The target is the bacterial ferric uptake regulation protein.

Target sequence: MKDYEVIFREFLKEKNLKLTKPRKIILEEVFKNHEHFNVDSLYDQIRKKHKDVSRATIYRTMPLLIESGLLKQSLRCQSKDHYEHVHGSSSHLHFLCVKCGKIFEAQNQDIEDKIRKLAEAIDFNIKEFNIGAKGICKDCQQKTIDI

Starting binder: SRRRRRRRRRRRRRRRRSSSSDDDDDYDYDDDDEDDDFFDELMAILQSAGSYDYYYYLFYGYYYLNNGFSSEEILALFRRLLA

Predicted structure:
């Protein structure tokens, strides 16, 4: 039994959880890859041989791996459904076109001030925030009339 | 978290009979079906709110779920945060 499997099994036992077959598959795939990865790439690799491991099970297992100390630094999703990495950190407003998938960025100080004021009201210290909206961009509106 | 997994007792009864020789043969039986419902509901909230960091909310959603919070509590919290 590999050292990381012993550590993870003992951690799960302390939480009254078990090293189930899906969790073992995920664990093995995580430690097979020596480079950085995200959940989507991990899921794609696992699906090649194990179609019964769901994306939900992977997301459930990742906090356990972090808490066990076997995985440092948070995984980030870098799929096109997660646009944070592509558009930089300075923009706080994102508009996603549901027709073409393009992202349009904006900044508005009044909106940012209101968010900070709401956070102050609950004594919350904002480190970072992002706001998104979905719609249909100008180009896609010109193609057809959509409801 | 054990109270959220009522159905595991039925599956465990069948699996325990076959796995008495080795403790490493435990399997995750019905959790994926119930977690898929939570996954779908959380994804709907995130998409409706226009959130782009699915990893962040899925990670903490499942972190809280794994630490004794109900799916209803977590979904209500995230609806409030993203409203």

All structures here are computed, and every effect on binding is a model's judgment of the predicted interface, not a measurement.

Q: What do D36W and F59L do to the starting binder, our first parent?

A: The mutant is predicted to bind worse and is set aside. In the parent, D36 grazes target S54 and A56, while F59 rests against target M62, P63 and I66. The model cannot place the mutant reliably. Leucine may cover that hydrophobic patch poorly, or tryptophan may crowd its neighbours.

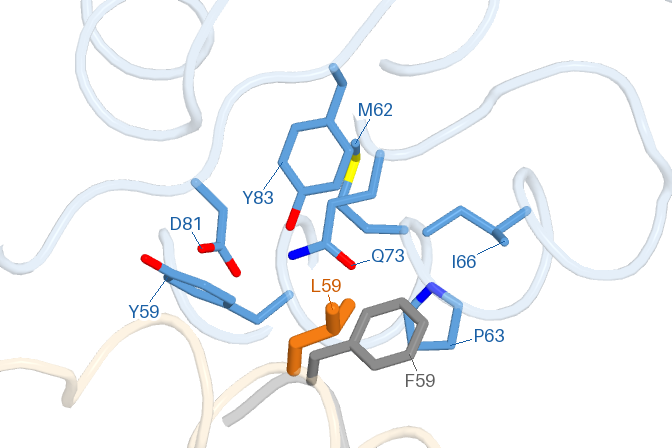
F59L near target M62, P63 and I66, with the old side chain gray, the new one orange and target residues blue. Here and below, any dashes link polar atoms that lie close in one sampled model; the text goes by what most predictions agree on, which may be fewer bonds.

Q: How about D23E, F39S, Q47M and L58M?

A: Predicted binding is worse, with no dependable pose, so the parent stays. Binder D23 and Q47 have no steady contacts to lose, but F39 lies against target R55, A56 and Y59, and L58 also meets target Y59. Trading a ring for a small serine is a plausible cause, though it is not tested alone.

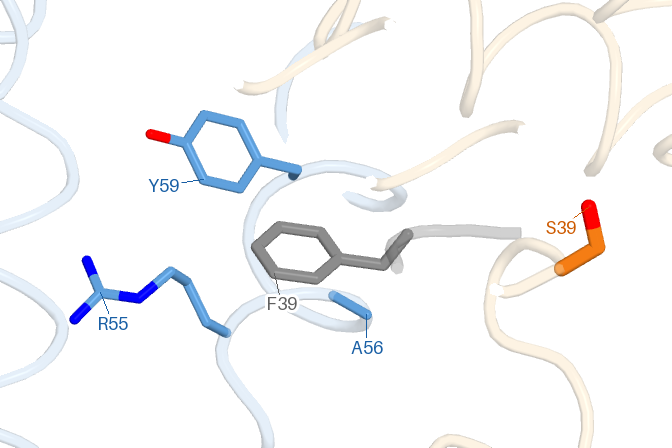
F39S overlaid on the parent's pose, with target R55, A56 and Y59.

Q: What happens with D24W alone?

A: It is predicted to bind about as well as the parent, which we keep. The loop aspartate has no steady partner, whereas tryptophan leans on target K21 in a shifted pose. An added contact need not bring a gain.

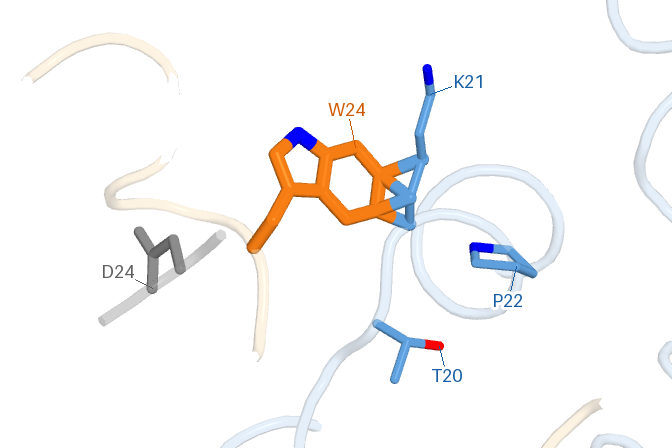
D24W beside target T20, K21 and P22, with the parent overlaid on the new pose.

Q: And D26S with D35E?

A: The prediction hardly moves, and neither mutation is kept. Binder position 26 gives up a faint contact with target K21. Although the pose shifts, glutamate at 35 preserves the aspartate's packing and salt bridge with target R60, so either acid seems to serve.

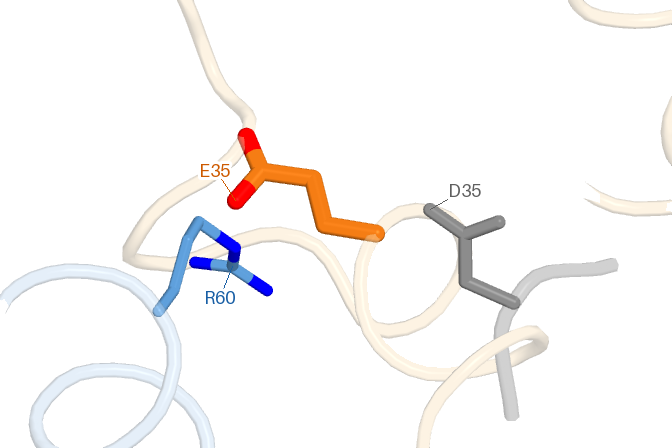
D35E with target R60, the parent overlaid on the new pose.

Q: What do R2K and R5H, in the binder's first helix, do?

A: Predicted binding stays level, and the parent remains. Neither position steadily touches the target, before or after. The pose moves, bringing binder D26 against target T20 and binder D53 near the like-charged target D81, with no net effect.

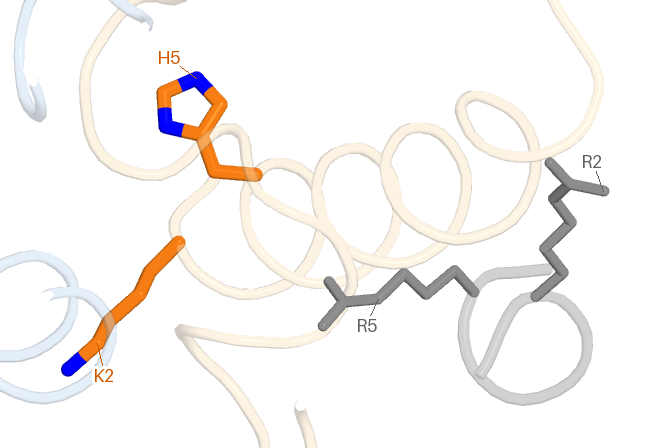
R2K and R5H, with no target residue close enough to draw.

Q: Suppose we combine F59M and N66F?

A: This mutant is predicted to bind worse and is dropped; the model finds no convincing placement. Besides changing the ring at binder position 59, it removes N66, which hydrogen bonds to both the backbone and side chain of target R60. A phenylalanine side chain can make neither bond.

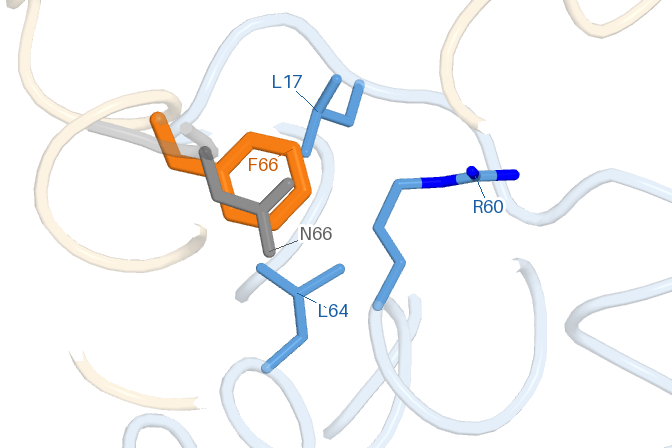
N66F among target L17, R60 and L64.

Q: What if F59M comes with D26Q instead?

A: Binding is predicted to be about the same, so we stay with the parent. Binder Q26 brushes target K18, T20 and K21. In a shifted pose, the methionine still meets target M62 and P63 but swaps I66 for Y59, and binder Y63 loses target P63. Since methionine is tolerated here, N66F becomes the likelier culprit in the previous mutant.

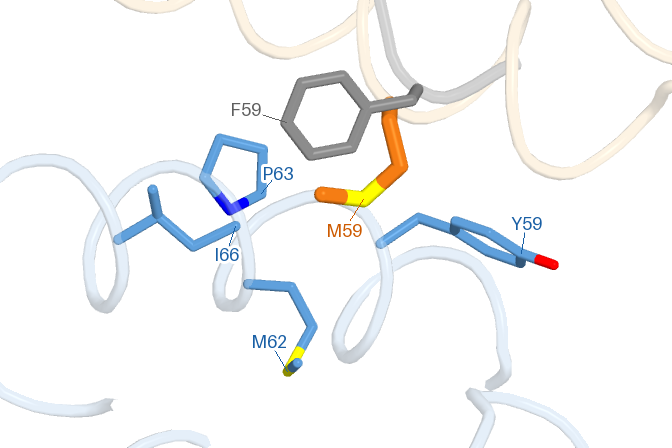
F59M with target Y59, M62, P63 and I66, the parent overlaid on the new pose.

Q: How does the binder take D24I, Y27M, D32S and D36S?

A: The model predicts little change, and the parent stands. The pose shifts, and none of the four new residues holds a steady contact. Binder Y27's packing against target K21 disappears, as does D32's hydrogen bond to target T57, which suggests both are dispensable.

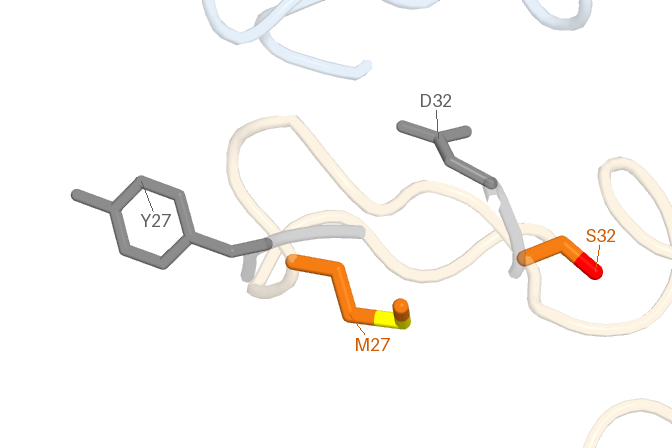
Y27M and D32S, with no target residue near enough to be shown.

Q: What does F59Y do by itself?

A: It is predicted to bind better and becomes the parent. The ring stays against target P63 and I66 but leaves M62. As the pose adjusts, binder D36 gains a hydrogen bond to target S54, and binder L65 settles against target R60. The added hydroxyl shows no hydrogen bond of its own, so the benefit may come from reseating the binder.

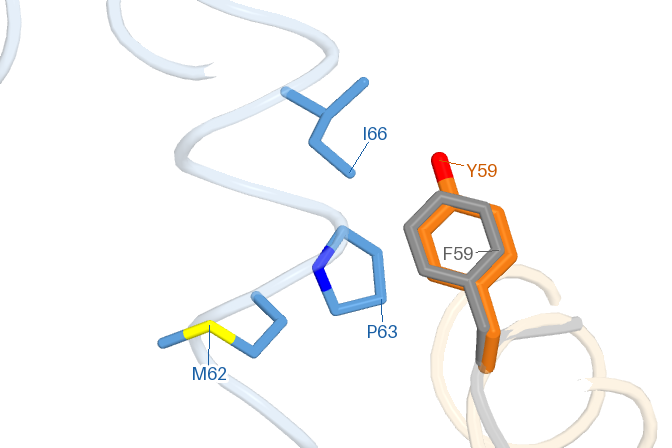
F59Y beside target M62, P63 and I66.

Q: What follows from D22G, D36E, Y63R and N67H?

A: The mutant is predicted to bind much like the parent and is not adopted. Binder R63 keeps the tyrosine's packing against target P63 and E67 and adds a salt bridge to E67, while binder position 67 switches its hydrogen bond from target K15 to E67. However, binder position 36 trades its bond to target S54 for contact with A56, and L65 leaves target R60. Gains and losses may cancel; position 22 stays out of contact.

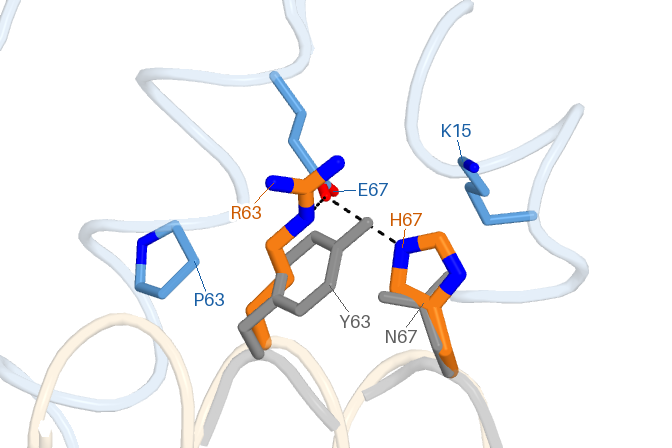
Y63R and N67H with target K15, P63 and E67.

Q: And Y63R paired with E41D?

A: Here the prediction is for worse binding, so the parent stays. Binder R63 again bridges to target E67, and position 41 makes no steady contact either way. The shifted pose loses both contacts that arrived with F59Y, to target S54 and R60. The previous mutant lost them too without falling behind, so contacts do not fully explain this result.

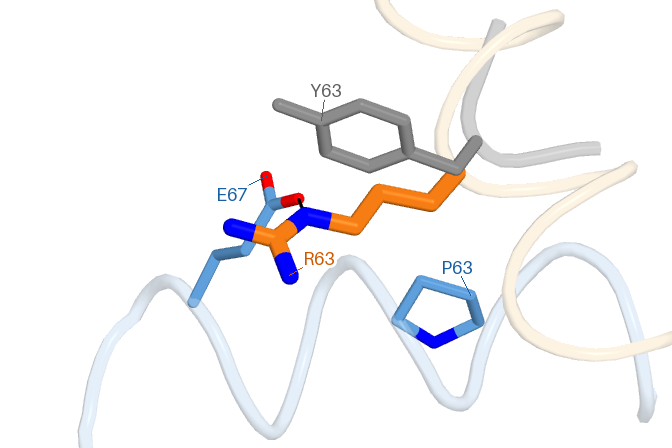
Y63R next to target P63 and E67.

Q: What about Y59I with N66L?

A: The pair is predicted to bind worse, cannot be positioned with confidence, and is discarded. Isoleucine removes the ring lying against target P63 and I66. Leucine might mimic N66's contact with target L64, but not its hydrogen bonds to target R60. Either loss could be responsible.

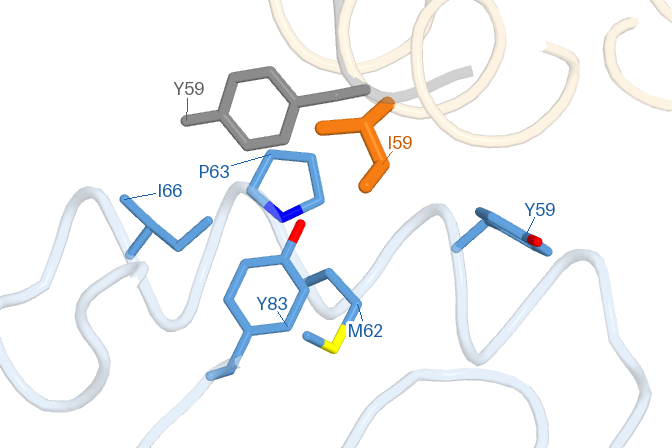
Y59I among target Y59, M62, P63, I66 and Y83.

Q: How do D35T and Y62F fare?

A: This mutant is predicted to bind far better and takes over as parent. Binder T35 still touches target A56 and R60, with a hydrogen bond to R60 replacing the salt bridge. Binder F62 lies against target Y59 and R60, as the tyrosine did. The pose shifts, yet the partners are unchanged. Shedding a charge and a hydroxyl may make these side chains easier to bury, but we cannot divide the credit.

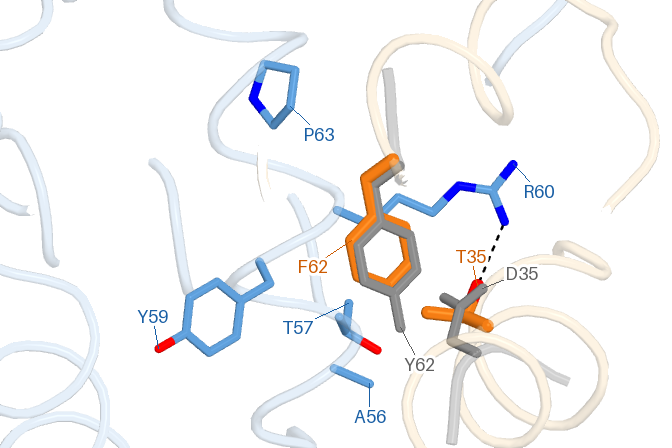
D35T and Y62F with target A56, T57, Y59, R60 and P63.

Q: What comes of D30E, T35D, Y60N and Y63R?

A: Worse binding is predicted, and the parent is retained. Binder positions 30 and 60 stay clear of the target. Aspartate at 35 restores the salt bridge to target R60 but loses target A56, which binder F62 now touches. Binder R63 meets target P63 and E67 without a salt bridge. The result fits a preference for threonine at 35, though four mutations cannot prove it.

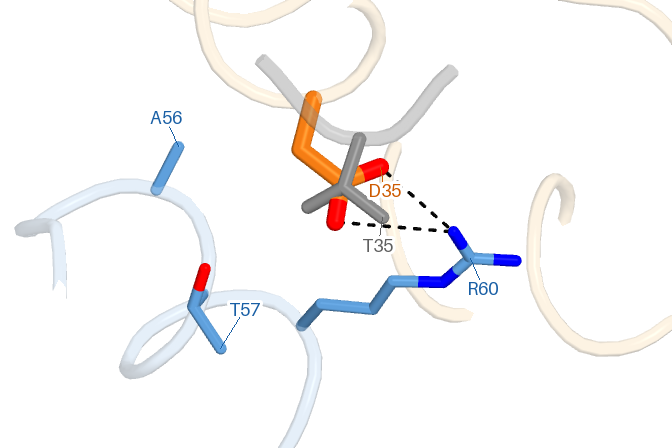
T35D near target A56, T57 and R60.

Q: What is the effect of D32E and Y60Q?

A: Predicted binding is essentially unchanged, and neither is carried forward. The longer glutamate gains a hydrogen bond to target T57, binder Y27 meets target P22 as the pose shifts, and binder position 60 still has no partner. Again, the T57 bond seems to matter little.

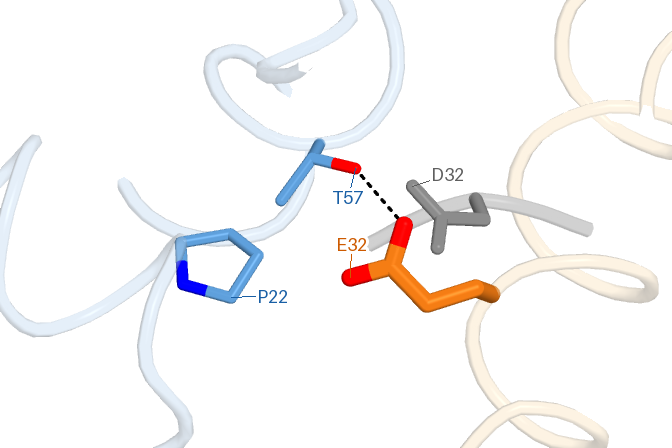
D32E with target P22 and T57, the parent overlaid on the new pose.

Q: What does F39Y do on its own?

A: It is predicted to bind about equally well, leaving the parent in place. Tyrosine keeps the contacts with target A56 and Y59 and adds R55. Either ring appears to suit this site.

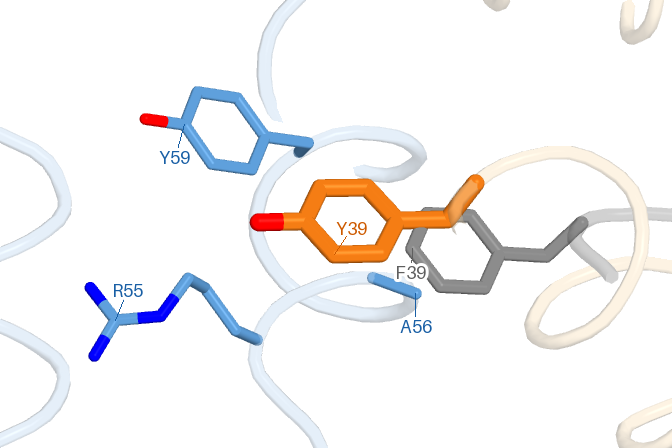
F39Y against target R55, A56 and Y59.

Q: And F39Y together with D31E, Y63R and F69Y?

A: The combination is predicted to bind better and becomes the parent. Binder D31 had no steady partner, but the longer E31 forms salt bridges with target R23 and R60. In the shifted pose, binder E34 also pairs with R60, and Y27 rests against target K21 and P22. Binder Y39 keeps target A56 and Y59, R63 bridges to target E67, and position 69 makes no steady contact. F39Y was neutral alone and earlier Y63R mutants brought no gain, so D31E is a reasonable but unproven explanation.

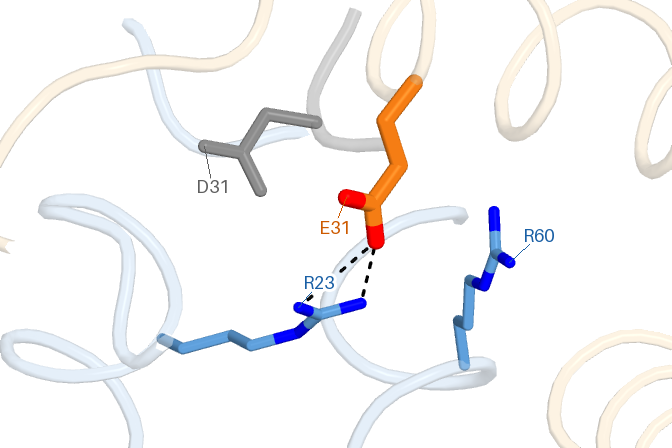
D31E with target R23 and R60, the parent overlaid on the new pose.

That mutant is the best overall, with a confidently modelled interface and far better predicted binding than the start. It carries D31E, D35T, F39Y, F59Y, Y62F, Y63R and F69Y.

Final binder: SRRRRRRRRRRRRRRRRSSSSDDDDDYDYDEDDETDDFYDELMAILQSAGSYDYYYYLYYGFRYLNNGYSSEEILALFRRLLA

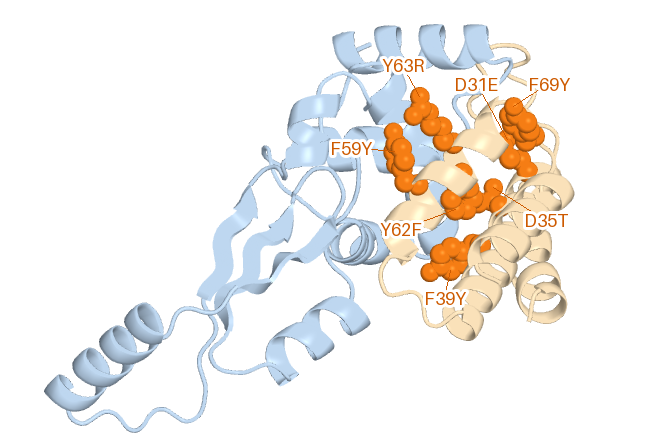
The final complex, with the target pale blue, the binder pale orange and side chains that differ from the start as orange spheres.

So what does this target want? The predictions favor a binder whose second and third helices surround target R60, with glutamates at 31 and 34, threonine at 35 and the hydrogen-bonding asparagine at 66. They favor hydrophobic cover for target Y59, from either ring at binder position 39, Y55, L58 and F62. Against target P63 and I66, tyrosine at binder position 59 does better than phenylalanine. Arginine at 63 can pair with target E67, but has no demonstrated benefit of its own.

The changes to avoid, all seen only in combinations, are a hydrophobic residue at binder position 66, leucine or isoleucine at 59, serine at 39 and tryptophan at 36. Mutations tried in the binder's first helix and at loop positions 24 to 27 leave predicted binding much the same, and an extra contact or salt bridge does not by itself promise an improvement.